Student: A tryptophan sits amid the helical site on this target, a Transposase Tn5 dimerisation domain-containing protein from Burkholderiales.

The target sequence is: MHCDGNLDRFVRATALFAVIAWRILYATLLARADADPSCEVLLQPVEWQALYSHTHGTTKSPKQIPSLGQAVLWISMLGGYLNRKHDHPPGPTVMWRGFLILHEITKMYRLFRQNE

The starting 75-residue minibinder is: DDEKEDAREFLKILFENMREYGITIQTVFDAADYAYSDDEDEEKMKTAGRNAMKILIIIVLSIAKFLAAKAARAQ

Modelled complex:
């Protein structure tokens, strides 16, 4: 049975926004509490792999899974955070933009992996 | 420090609410997988919708509970 296309798009958009909102809250709180854990507490393997590849301009995987703090920083930079000496920590708007961009680069990364 | 302790308290509230609604980190990953896919399966859509609404409710409740707790301590 095929669902209504408009309803499916709404549910899909809602799921994306719920995930991003949750990740911003969780990432912000966890990074402030303890940034040392593996980024896999926040991201699926394909997501941090896509993030790493985009950030470093490489298809090579790192030897170690990036830390939560590293991933949060890279996501913020996707969203426009300049990471300068006197900058305030990245805020929700920058993180929201960063997670939206991460979603798009991960979609492209999945297609790349499928067509290898 | 106070910022670290606030973050830990907020995380405790967040995970307590997640447990109450039956939402795990894997549930969030599954919702992300649906968002990435072009899958039009009606049952997957219904599951993703229910989980997305629970996640949004959990966020709102956790923020509200944390802010209420913080306001009570300031009194």
């Amino acid at each position: 049975m095929h669902c209504d296309g408009n309803l499916d798009r709404f549910v899909r958009a809602t799921a994306l926004f719920a995930v991003i909102a949750w990740r911003i809250l969780y990432a912000t709180l966890l990074a402030r509490a303890d940034a040392d854990p593996s980024c896999e507490v926040l991201l699926q393997p394909v997501e941090w792999q896509a993030l790493y590849s985009h950030t470093h301009g490489t298809t090579k995987s790192p030897k170690q899974i990036p830390s939560l703090g590293q991933a949060v920083l890279w996501i913020s930079m996707l969203g426009g955070y300049l990471n300068r000496k006197h900058d305030h920590p990245p805020g929700p708007t920058v993180m929201w933009r960063g997670f939206l961009i991460l979603h798009e680069i991960t979609k492209m990364y999945r297609l790349f992996r499928q067509n290898e | 420090d106070d910022e670290k302790e606030d973050a830990r308290e907020f995380l405790k509230i967040l995970f307590e609410n997640m447990r109450e609604y039956g939402i795990t980190i894997q549930t969030v990953f599954d919702a992300a997988d649906y968002a990435y896919s072009d899958d039009e399966d009606e049952e997957k859509m219904k599951t993703a919708g229910r989980n997305a609404m629970k996640i949004l409710i959990i966020i709102v409740l956790s923020i509200a509970k944390f802010l209420a707790a913080k306001a009570a301590r300031a009194q």

Tutor: All structures and binding effects here are computed rather than measured, and may be mistaken. Substitutions are always in the binder, and the residues they touch are the target's. The baseline is the best design so far.

Student: The first step makes Thr24 to Ser, in a loop without steady target contact, and Ala31 to Val, where helix 2 grazes Ala15 and Val19. Can I order this without losing binding?

Tutor: Yes, predicted binding improves, and both substitutions enter the baseline. Val31 nestles against Ala15 and Val19, while Ser24 stays uninvolved. Better hydrophobic filling is the likely reason, though neither change is tested alone.

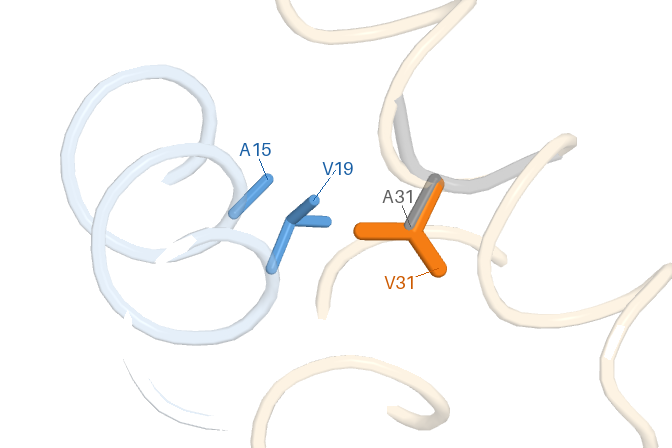
Ala31 to Val beside target Ala15 and Val19, with the old side chain gray, the new orange and target residues blue. Dashes in these pictures mark polar contacts in a single prediction; only those that persist from model to model count as bonds in the text.

Student: Leu11 touches Tyr26, Leu29 and Leu30; Ile25 touches Trp22 and Tyr26; Val31 touches Ala15 and Val19. Do Leu11 to Phe, Ile25 to Trp and Val31 to Ile help or hurt?

Tutor: They hurt predicted binding badly, and no reliable pose emerges. Enlarging three already packed side chains may overcrowd the interface.

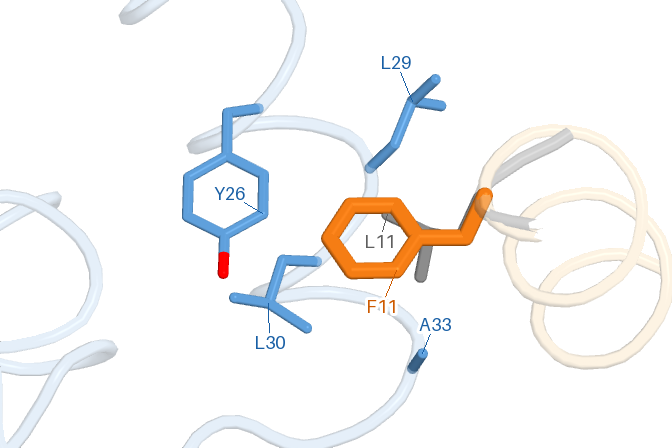
Leu11 to Phe near target Tyr26, Leu29 and Leu30.

Student: Val28 in helix 2 rests on Val19 and Trp22, and loop residue Glu40 lies near the like-charged Asp8. Does Val28 to Phe with Glu40 to Asp outperform the baseline?

Tutor: No, it is predicted to underperform greatly. Phe28 keeps Trp22 but loses Val19, Asp40 brushes Arg12, and binder Met18 leaves Trp22. The ring probably fits poorly in valine's space.

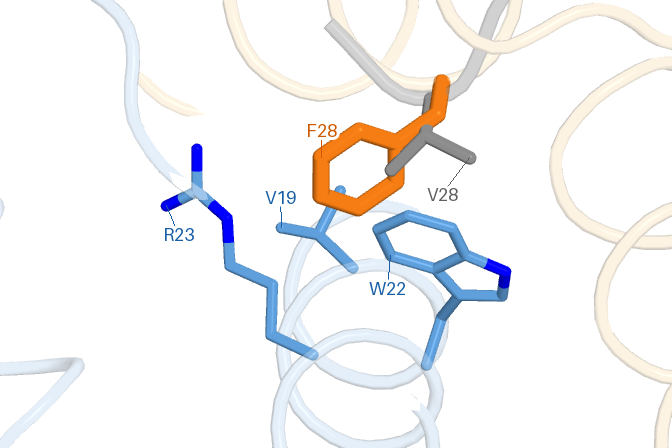
Val28 to Phe near target Val19, Trp22 and Arg23.

Student: Can I safely order Leu14 to Glu, Phe29 to Asn and Met45 to Ile? Leu14 meets Leu25, Phe29 covers Leu42, Leu43 and Gln44, and Met45 meets Leu7, Asp8 and Val11.

Tutor: No, expect binding to drop sharply. Glu14 hydrogen-bonds to Trp22 and Asn29 to Arg23, but all three positions lose their leucine contacts. The polar bonds apparently cannot replace that hydrophobic packing.

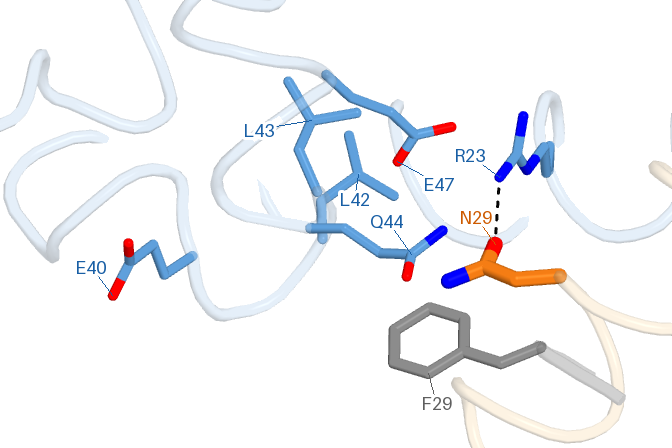
Phe29 to Asn near target Arg23, Leu42, Leu43 and Gln44.

Student: Do Phe29 to Val, Ala32 to Val and Ile59 to Tyr help or hurt? Phe29 covers that same patch, Ala32 sits on Val19, and Ile59 in helix 3 meets Ala21, Trp22 and Leu25.

Tutor: They hurt severely in the prediction. With no trustworthy pose, contacts cannot tell us which is responsible.

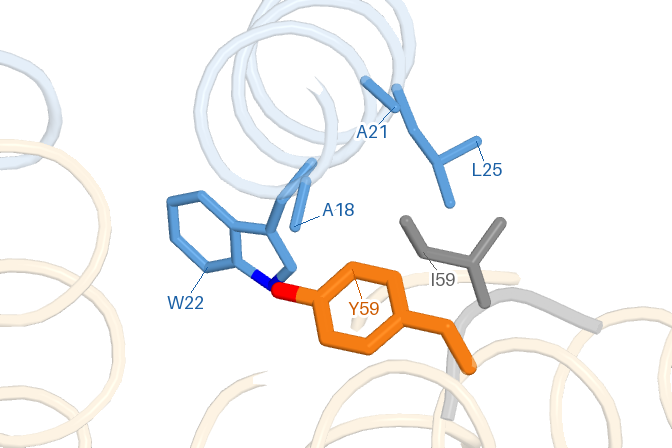
Ile59 to Tyr, laid onto the earlier design's pose, near target Ala21, Trp22 and Leu25.

Student: Is it correct that Phe10 to Met, Met45 to Arg and Ile59 to Val beat the baseline? Phe10 in helix 1 touches Leu25 and Leu29; Met45 touches Leu7, Asp8 and Val11; Ile59 touches Ala21, Trp22 and Leu25.

Tutor: Correct, predicted binding improves, and all three are carried forward. Arg45 keeps methionine's packing and adds a salt bridge to Asp8. Met10 retains Leu29, and Val59 retains Trp22 and Leu25. Arginine's long stem and charged tip plausibly suit its mixed patch, but the credit cannot be divided.

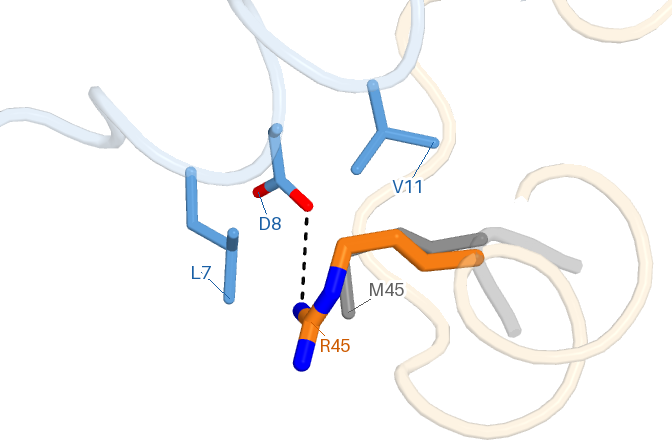
Met45 to Arg near target Leu7, Asp8 and Val11.

Student: Starting from those helix 3 contacts, can I order Arg45 to Phe and Val59 to Tyr without worry?

Tutor: No, modelled binding drops. Phe45 keeps the packing without the salt bridge, and Tyr59 trades Trp22 for Ala21. Either loss could matter.

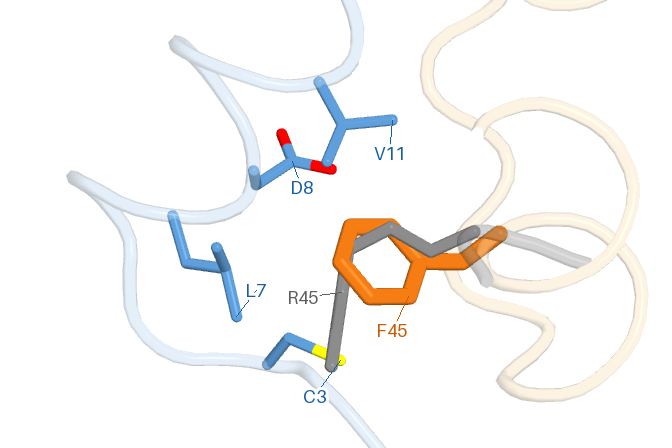
Arg45 to Phe near target Leu7, Asp8 and Val11.

Student: Do Val28 to Tyr, Tyr34 to Trp and Gly49 to Met help or hurt? Val28 meets Val19 and Trp22, Tyr34 lies against Val11 and Arg12, and Gly49 in helix 3 just reaches Val11.

Tutor: They hurt predicted binding greatly, leaving no dependable pose. All three add bulk, so crowding is a reasonable guess.

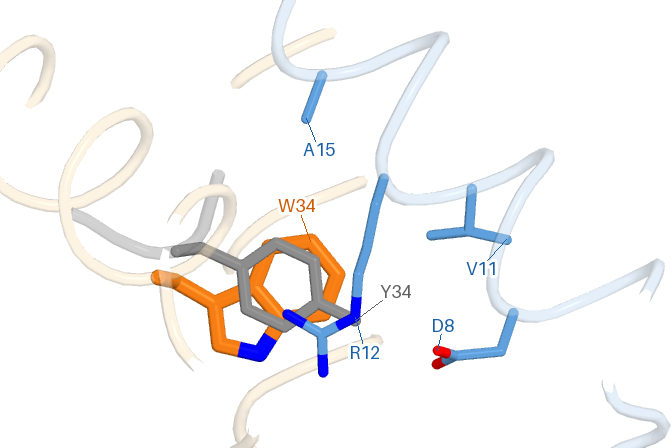
Tyr34 to Trp near target Asp8, Val11, Arg12 and Ala15.

Student: In helix 1, Ala7 touches Leu29, Arg32 and Ala33, and Leu11 touches Tyr26, Leu29 and Leu30. Is it correct that Ala7 to Trp with Leu11 to Ile outperforms the baseline?

Tutor: Incorrect; predicted performance is on par, so the baseline stays. Trp7 has alanine's partners, while Ile11 loses Tyr26. There seems to be room for a ring at position 7.

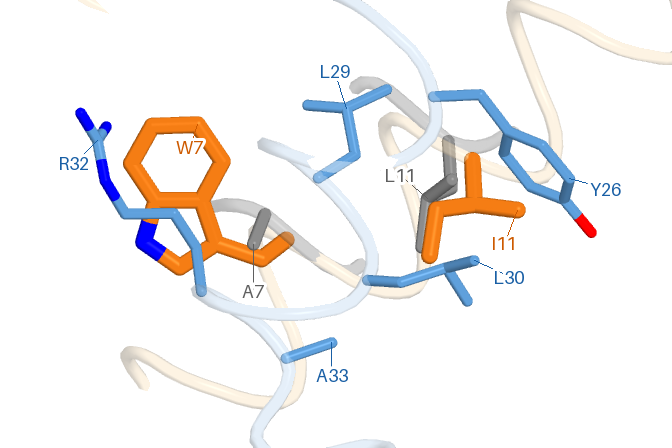
Leu11 to Ile and Ala7 to Trp near target Tyr26, Leu29, Leu30, Arg32 and Ala33.

Student: Phe15 in helix 1 leans on Tyr26, and Glu40 skims Asp8 and Arg12. Can I order Phe15 to Leu and Glu40 to Asp without losing binding?

Tutor: Yes, binding is expected to hold steady, though the baseline is unchanged. Leu15 hardly reaches Tyr26, and Asp40 sits near the negative Asp8. Since Asp40 is tolerated here, Phe28 looks the likelier cause of the drop in the third step.

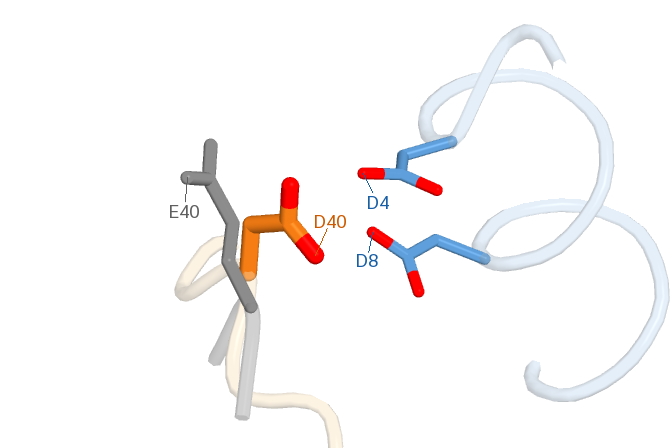
Glu40 to Asp near target Asp4 and Asp8.

Student: Do Val28 to Trp and Tyr36 to Lys help or hurt? Val28 meets Val19 and Trp22. Tyr36, ending helix 2, hydrogen-bonds to Glu47 and lies against His103, Thr106, Lys107 and Arg110.

Tutor: They hurt heavily in the prediction, and the binder's placement becomes uncertain. Again a ring at 28 accompanies a large loss, but Lys36 may also be repelled by Lys107 and Arg110.

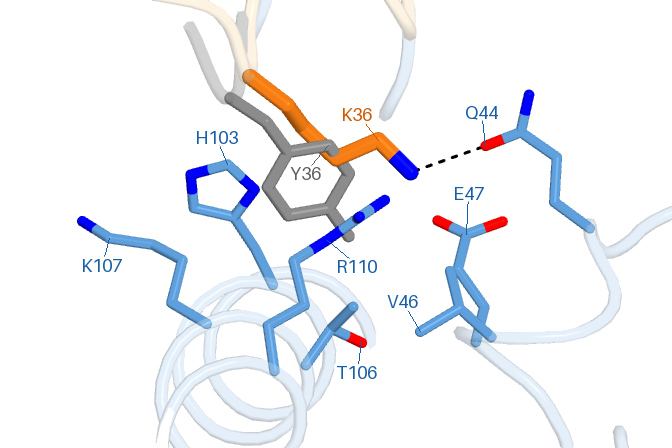
Tyr36 to Lys near target Glu47, His103, Lys107 and Arg110.

Student: Does the step with Ala7 to Val, Leu11 to Ile and Glu40 to Ala beat the baseline? Ala7 and Leu11 share the patch around Leu29, and Glu40 grazes Asp8 and Arg12.

Tutor: No, it is predicted to underperform. Val7 keeps alanine's partners, Ile11 again loses Tyr26, and Ala40 brushes Asp8. These contacts do not clearly explain the drop. Two beta-branched residues might weaken helix 1.

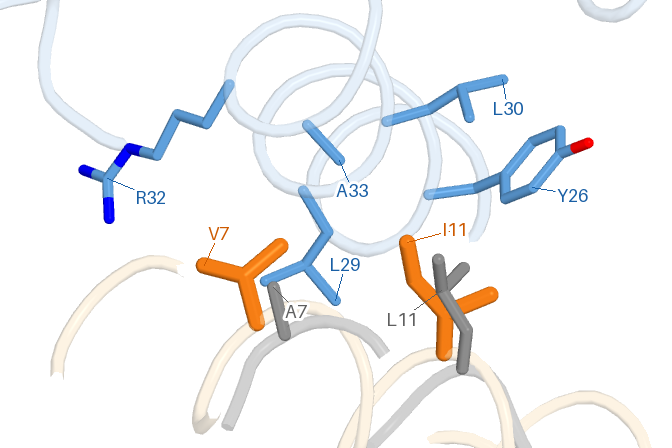
Leu11 to Ile and Ala7 to Val near target Tyr26, Leu29, Leu30, Arg32 and Ala33.

Student: Can I safely order Phe29 to Ile and Asp38 to Tyr? Phe29 covers Leu42, Leu43 and Gln44, while loop residue Asp38 only skims Arg12.

Tutor: No, computed binding falls. Ile29 contacts Gln44, with a backbone hydrogen bond, but misses both leucines. Tyr38 merely brushes Arg12 and Lys107. Being hydrophobic seems insufficient at 29 without the ring's reach.

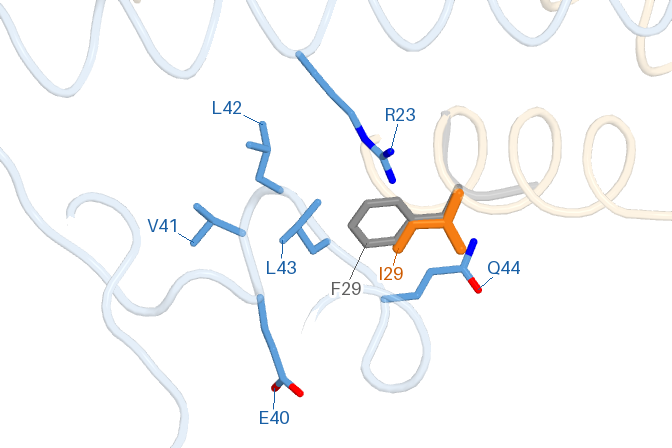
Phe29 to Ile near target Leu42, Leu43 and Gln44.

Student: Do Tyr36 to Met, Ile55 to Ala and Val59 to Pro help or hurt? Tyr36 bonds to Glu47, Ile55 meets Ala18 and Trp22, and Val59 meets Trp22 and Leu25.

Tutor: They hurt predicted binding. Met36 keeps tyrosine's packing without the hydrogen bond, and Ala55 scarcely reaches its partners. Pro59 retains its contacts, but proline may distort helix 3. Any of these could contribute.

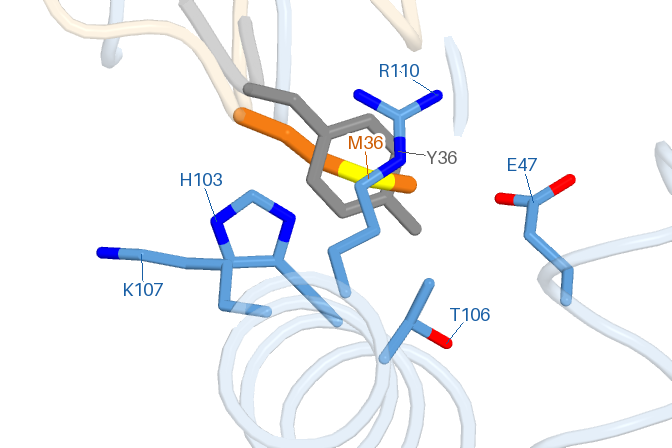
Tyr36 to Met near target Glu47, His103, Thr106, Lys107 and Arg110.

Student: Ile25 touches Trp22, Val28 touches Val19 and Trp22, and Arg45 pairs with Asp8 beside Leu7 and Val11. Is it correct that Ile25 to Lys, Val28 to Ile and Arg45 to Glu outperform the baseline?

Tutor: Incorrect; they are predicted to be about level, and are not kept. Lys25 lies along Trp22 and Tyr26, and Ile28 keeps both partners. Glu45 touches Val11 and hydrogen-bonds to Asp8's backbone despite the like charge. The salt bridge therefore appears dispensable, although the other substitutions may compensate.

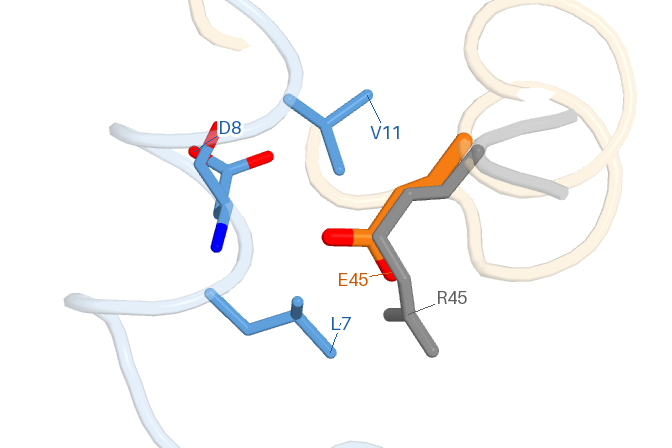
Arg45 to Glu near target Leu7, Asp8 and Val11.

Student: Can I order Ala7 to Leu, Arg45 to Phe and Val59 to Ile without worry? Ala7 meets Leu29, Arg32 and Ala33, Arg45 pairs with Asp8, and Val59 meets Trp22 and Leu25.

Tutor: No, predicted binding drops steeply. Leu7 loses Ala33, Phe45 adds Cys3 but has no salt bridge, and Ile59 trades Leu25 for Ala21. Binder Lys4 also loses its salt bridge to target Asp34. Losing both charge pairs may loosen the two ends of the interface.

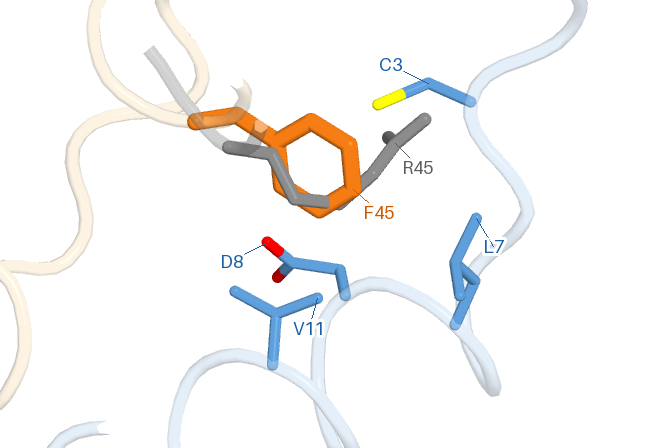
Arg45 to Phe near target Cys3, Leu7, Asp8 and Val11.

Student: Which design is best overall?

Tutor: The one from the sixth step, carrying Phe10 to Met, Thr24 to Ser, Ala31 to Val, Met45 to Arg and Ile59 to Val. It is predicted to bind far better than the start, with a confidently modelled interface.

Its sequence is: DDEKEDAREMLKILFENMREYGISIQTVFDVADYAYSDDEDEEKRKTAGRNAMKILIIVVLSIAKFLAAKAARAQ

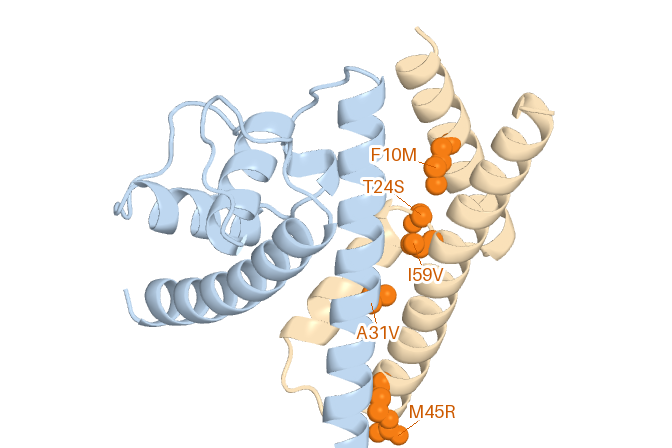
The whole final complex, with the target pale blue, the binder pale orange and side chains that differ from the start as orange spheres.

Student: What does this target want from a binder?

Tutor: The predictions favor modest hydrophobic side chains along the target helix bearing Trp22. Binder Met18, Ile25, Val28, Ile55 and Val59 surround that tryptophan, Val31 and Ala32 cover Val19, and Ala7, Met10 and Leu11 cover Leu29. They favor keeping rings at Phe29, which reaches Leu42 and Leu43, and Tyr36, which bonds to Glu47. Position 45 seems best served by a long side chain with a polar tip near Asp8, arginine in the best design.

Because substitutions come in groups, the warnings are inferences: avoid aromatics at 28, Phe at 45, Tyr at 59, smaller residues at 29, and enlarging several packed positions together.